A binder for this site on the long-chain-fatty-acid--CoA ligase of Strongyloidea has to cover a largely nonpolar helix face and the strands beside it, while accommodating exposed backbone groups and charges around the rim. Burying nonpolar surface pays, but burying a polar group without a partner costs. Every structure and binding effect here is a model prediction, not an experimental finding.

Target sequence: MSYREVEAKVSVVAAGLKDLATGDEPKVVIFAETRAHWLITALACFRANIPIVTVYATLGEDAIAHAIDETGSSILVTSSELLVKVVNLGKRCASLHTLVYFPKVDKAAPEPDLTQFQYVYIT

Starting nanobody: QVQLQESGGGLVQAGGSLRLSCAASGNSYPPYYMGWYRQAPGKEREFVAAIFPRGTTVYADSVKGRFTISRDNAKNTVYLQMNSLKPEDTAVYYCASEFGYYWGQGTQVTVSS

Numbering runs sequentially along each chain, without an antibody scheme. Initially, the binder's CDR1 loop lies along the target's strands, with P30 and Y32 making backbone hydrogen bonds to target I122. CDR2 covers the helix around target D19, and CDR3 reaches target T123. All substitutions are in the binder, and each round starts from the best design so far, the working design.

## Round 1: positions 54 and 98

The interaction between the target and the R54->Q, E98->Y variant is predicted to suffer. Originally, R54 in CDR2 rests on target D19 and T22, and E98 in CDR3 on target I122 and T123. The variant has no reliable pose, so contacts cannot explain the loss. The starting design stays.

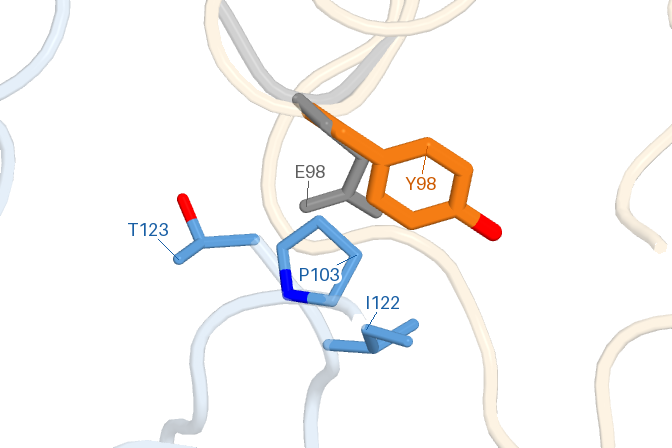
E98->Y near target P103, I122 and T123, with the old side chain in gray, the new in orange and target residues in blue. The close-ups each come from a single predicted structure, whose polar contacts are dashed; the text goes by what most predictions agree on, which may be fewer bonds.

## Round 2: positions 32 and 98

With Y32->F and E98->P, predicted affinity rises. F32 gives up the tyrosine's hydrogen bonds to the backbone of target G16 and L17, but keeps its nonpolar surroundings and adds target V13 and L17 to its packing. This pocket plausibly prefers a plain ring. P98 retains target T123 and may stiffen CDR3, so the credit cannot be divided. Both enter the working design.

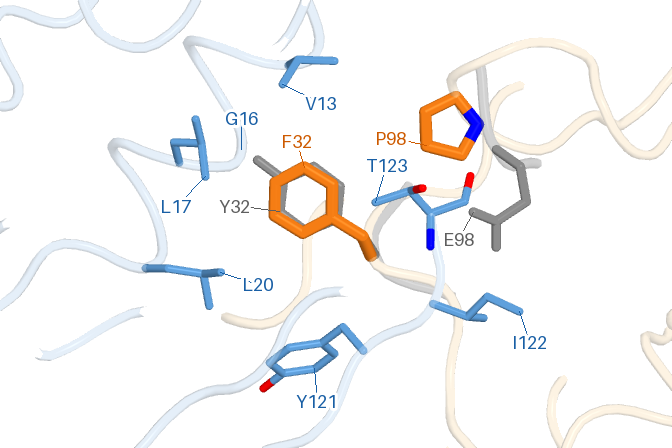
Y32->F and E98->P with target V13, G16, L17, L20, I122 and T123.

## Round 3: positions 32, 52 and 55

Combining F32->W, F52->K and G55->Y is predicted to hurt binding badly, and no dependable pose emerges. Tryptophan may overfill the pocket, lysine puts a charge where F52 covered target V12, A15 and G16, and tyrosine replaces a flexible glycine beside target D19. Any could be responsible, and none is kept.

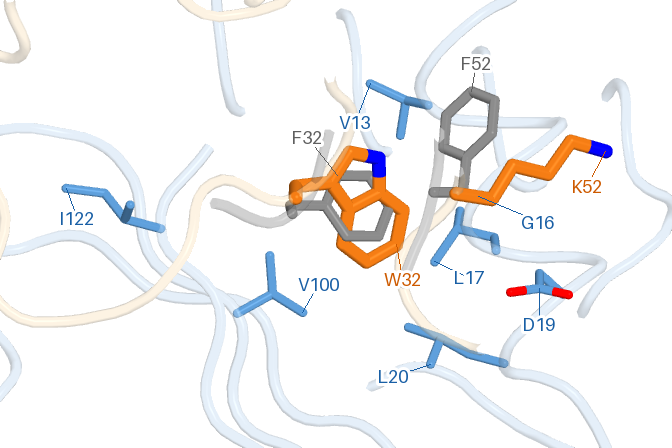
F32->W and F52->K with target V13, G16, L17, D19, L20 and V100.

## Round 4: positions 31, 33 and 52

For predicted binding, P31->I, Y33->V and F52->N are together inconsequential. Position 31 remains peripheral, and V33 touches target V12 as the tyrosine did. N52 leaves V12 but hydrogen-bonds to target D19 and the A15 backbone, perhaps trading nonpolar contact for polar contact of similar worth. The working design is unchanged.

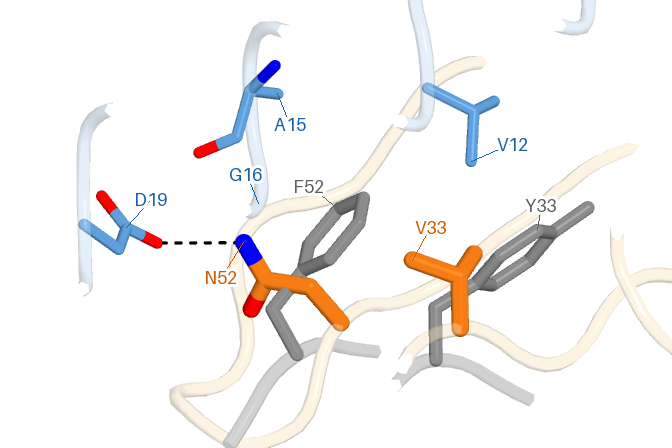
F52->N and Y33->V with target V12, A15, G16 and D19.

## Round 5: positions 33 and 54

For Y33->T with R54->H, the computed verdict is detrimental. The pose shifts: T33 leaves target V12 to hydrogen-bond with the I122 backbone, and H54 leaves target D19 for L20 and Y121. Binder Y29 also loses target Y101 and L114. The new contacts apparently fail to repay the old, and the pair is dropped.

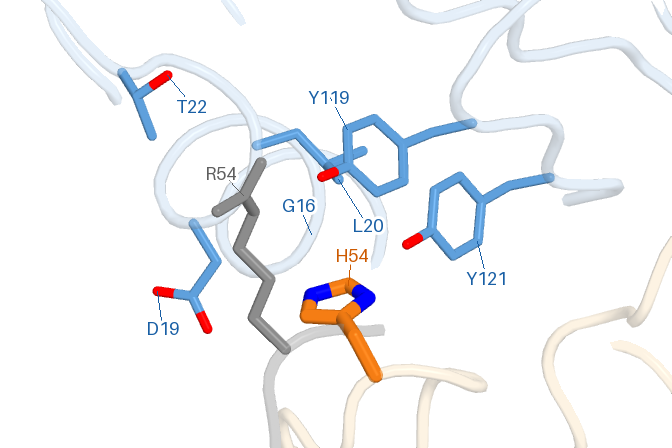
R54->H with target G16, D19, L20, T22 and Y121.

## Round 6: positions 30, 31 and 32

The target's interaction with the P30->L, P31->R, F32->N variant is expected to weaken. No trustworthy pose is available, but removing two prolines could loosen CDR1, and asparagine is a small, polar substitute for a ring surrounded by target L17, L20 and V100. All three are discarded.

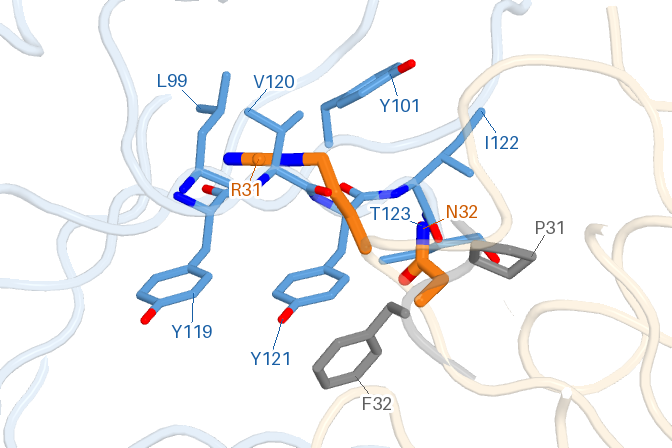
F32->N and P31->R laid onto the earlier design's pose, near target V120, Y121, I122 and T123.

## Round 7: positions 30 and 52

With P30->Y and F52->Y, modelled affinity holds steady. Y30 preserves the contact with target Y121 and the backbone bond to I122. Y52 covers the same helix patch and adds a hydrogen bond to the target V12 backbone, while binder F99 moves toward target K9 and V12. An extra hydrogen bond need not bring a net gain, and neither substitution is kept.

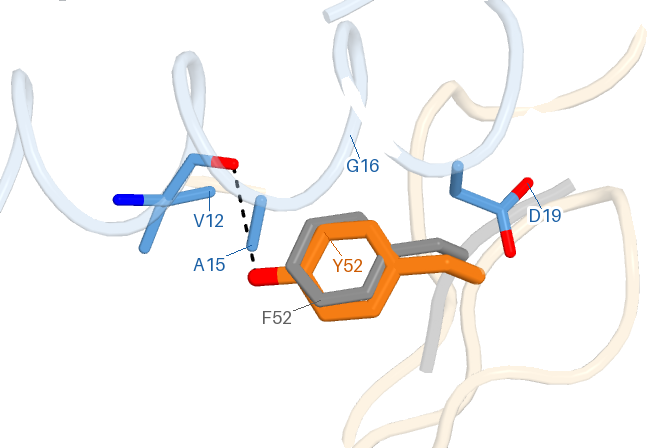
F52->Y with target V12, A15, G16 and D19.

## Round 8: positions 30 and 53

Pairing P30->L with P53->I hurts predicted binding. L30 keeps the backbone bond to target I122 but loses Y121, as does binder F32. In CDR2, I53 holds target Y121 but loses L20. Thinner packing around Y121 is a likely cost, and both prolines stay.

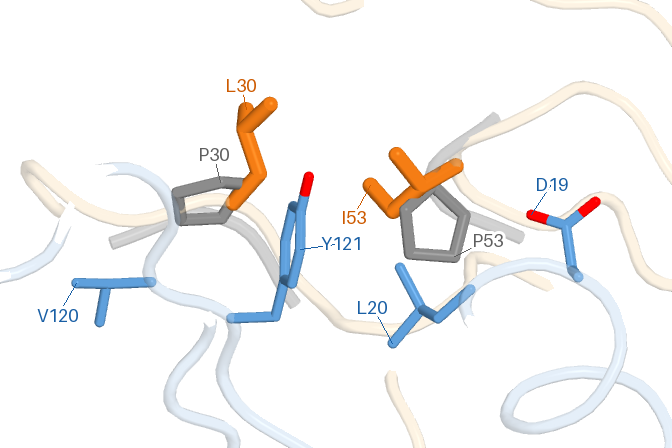
P30->L and P53->I with target D19, L20, V120 and Y121.

## Round 9: positions 28 and 97

For binding, S28->G and S97->A are predicted to make little difference. The serines only graze target E111 and T123, respectively, and their replacements make no lasting contact. There seems to be little to lose, and the working design stands.

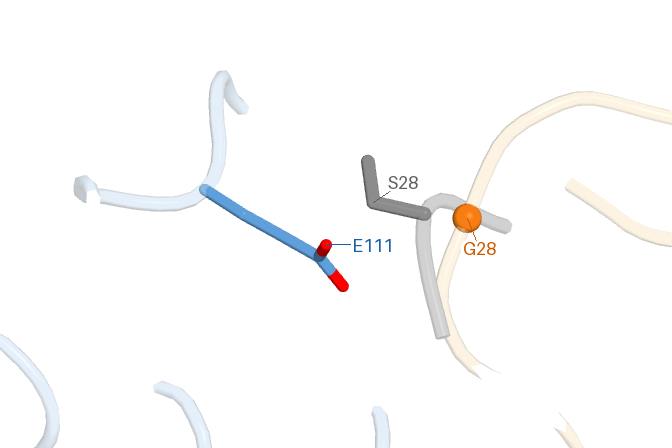
S28->G near target E111.

## Round 10: positions 29 and 97

On Y29->W with S97->G, the modelled verdict is neutral. W29 lies against target Y101, L114 and V120 as tyrosine did, without the hydrogen bond to the L114 backbone, and G97 falls away from the target. The larger ring may compensate for the missing bond. Neither is carried forward.

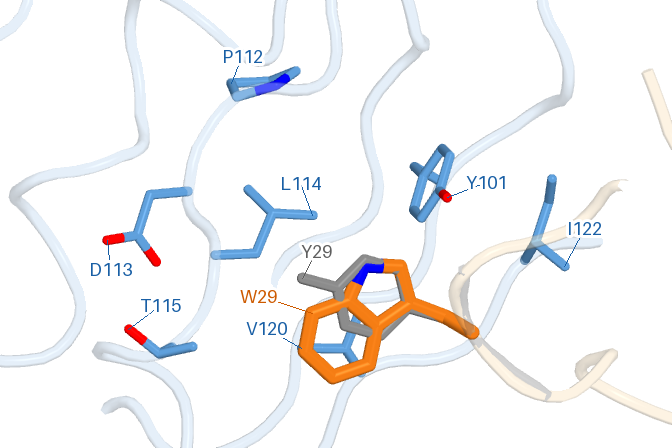
Y29->W with target Y101, L114, V120 and I122.

## Round 11: positions 29, 32 and 97

The interaction of the Y29->F, F32->Y, S97->T variant with the target suffers in the prediction. F29 loses both target Y101 and the bond to L114. Y32 regains its hydrogen bonds to the helix backbone but gives up packing on target V13 and L17, while T97 stays marginal. This fits the pocket preference inferred in round 2, although F29 may share the blame. The variant is set aside.

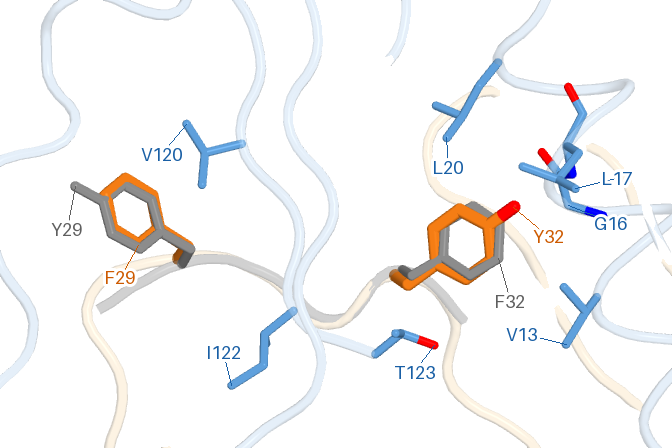
F32->Y and Y29->F with target V13, G16, L17, L20 and V120.

## Round 12: positions 53 and 58

With P53->I and V58->R, predicted affinity stays level. I53 again loses target L20, while R58 settles against target A15, which valine only brushed. This hints that P30->L drove the loss in round 8, unless arginine compensates here. The working design stays.

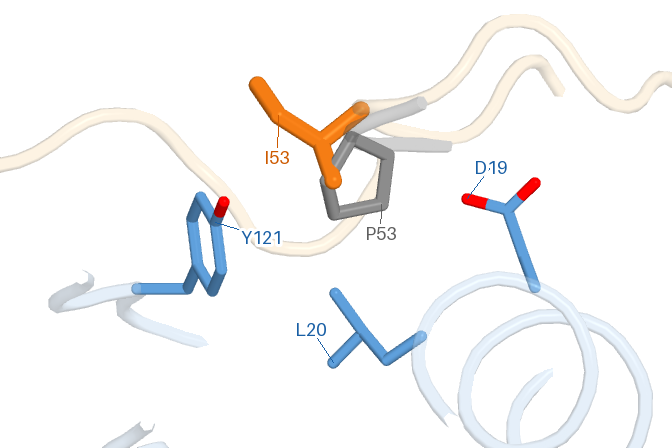
P53->I with target D19, L20 and Y121.

## Round 13: positions 31 and 99

The P31->L and F99->L pair is predicted to help binding. L31 remains at the margin. In CDR3, L99 exchanges the ring's contacts with target H37, I40 and F102 for K9, V12 and V13 on the helix, keeping T123. Its backbone bond to target K9 goes, but binder Y101 now hydrogen-bonds to that lysine. This repacking is the likelier cause, though it is not isolated. Both join the working design.

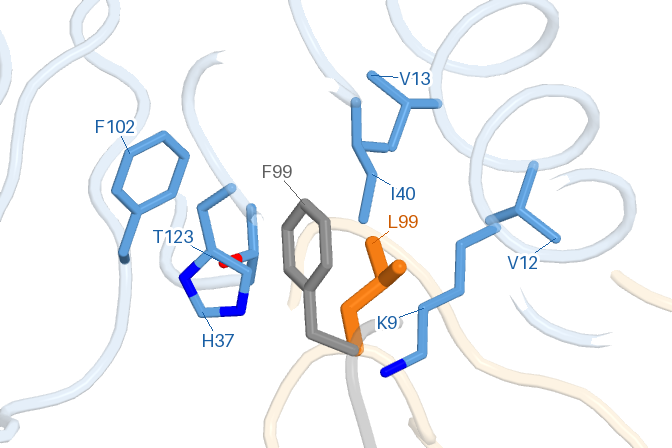
F99->L with target K9, V12, V13, H37, I40, F102 and T123.

## Round 14: positions 32 and 33

For expected binding, F32->L with Y33->T is harmful. L32 keeps its backbone bond to target I122 but no longer reaches V13, G16, L17 or V100, and T33 scarcely meets target V12. Being nonpolar is apparently not enough to fill the pocket, although the threonine may also cost something. Both are rejected.

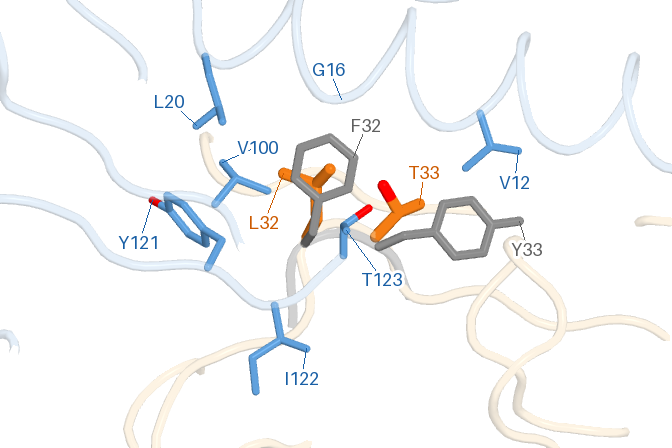
F32->L and Y33->T with target V12, G16, L20, V100 and Y121.

## Round 15: positions 28, 31 and 52

For S28->K, L31->I and F52->L, the predicted verdict is beneficial. K28 reaches beyond the serine to form a salt bridge with target D113 and a hydrogen bond to the E111 backbone, a natural match for this acidic loop. I31 stays peripheral. L52 covers only target A15 and D19, and binder P53 gains the vacated G16, suggesting a closer fit of CDR2. All three enter the working design.

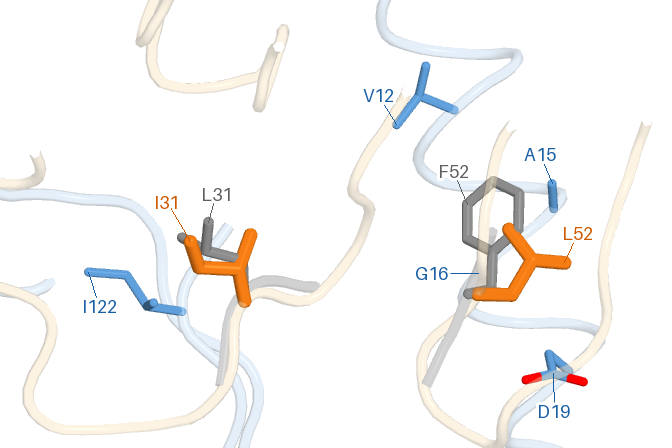
F52->L and L31->I with target V12, A15, G16, D19 and I122.

## Round 16: positions 30, 31 and 52

The target's interaction with the P30->S, I31->L, L52->F variant is computed to worsen. S30 keeps proline's contacts, though probably not its rigidity, and L31 hardly engages. F52 regains target V12 and G16, but binder P53 loses target G16 and D19, so the ring may hold its neighbor away from the helix. None is retained.

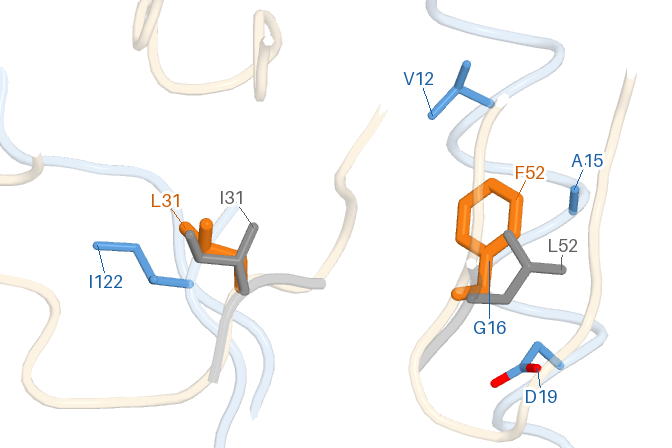
L52->F and I31->L with target V12, A15, G16, D19 and I122.

## Round 17: positions 52 and 99

With L52->F and L99->F, predicted affinity falls. Binder P53 again loses target G16 and D19. F99 returns to target H37, I40 and F102, and binder Y101 loses its hydrogen bond to target K9. Each ring gains contacts of its own, seemingly at a neighbor's expense. The leucines stay.

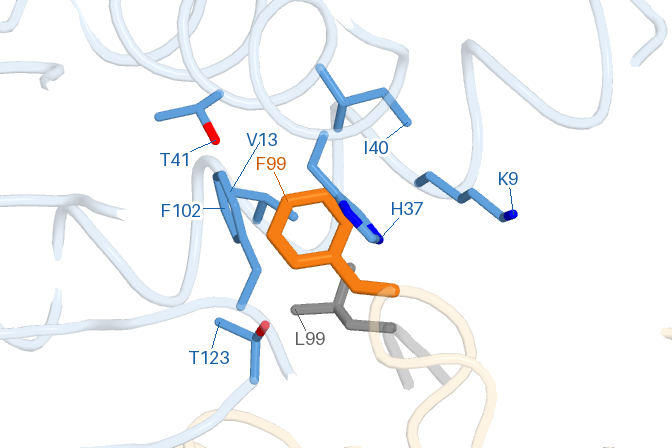
L99->F with target K9, V13, H37, I40, F102 and T123.

## What the target wants

The best design overall comes from round 15 and carries S28->K, P31->I, Y32->F, F52->L, E98->P and F99->L. It is predicted to bind far better than the start, with moderate confidence in its interface.

Final sequence: QVQLQESGGGLVQAGGSLRLSCAASGNKYPIFYMGWYRQAPGKEREFVAAILPRGTTVYADSVKGRFTISRDNAKNTVYLQMNSLKPEDTAVYYCASPLGYYWGQGTQVTVSS

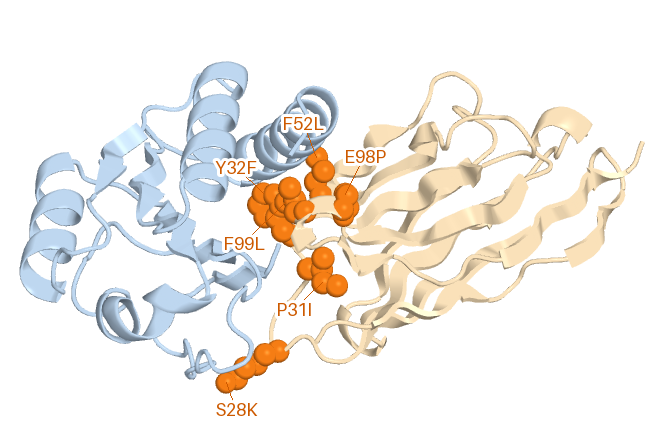
The whole final complex, with the target in pale blue, the binder in pale orange and side chains that differ from the start as orange spheres.

The predictions favor a CDR1 anchored by backbone bonds from binder positions 30 and 32 to target I122, with phenylalanine at 32 filling the nonpolar pocket between helix and strands. They favor proline or tyrosine at 30 against target Y121, tyrosine or tryptophan at 29 against target Y101, L114 and V120, and lysine at 28 beside target D113. Along the helix, they lean toward leucines at binder positions 52 and 99, with P53 and R54 close to target D19 and proline at 98. Binder positions 31 and 97 appear more forgiving.

Substitutions to avoid include tryptophan, asparagine, leucine or tyrosine at 32, leucine or serine at 30, threonine at 33, lysine at 52, and glutamine or histidine at 54. Each appears only in combination, so these preferences remain inferences about a modelled interface.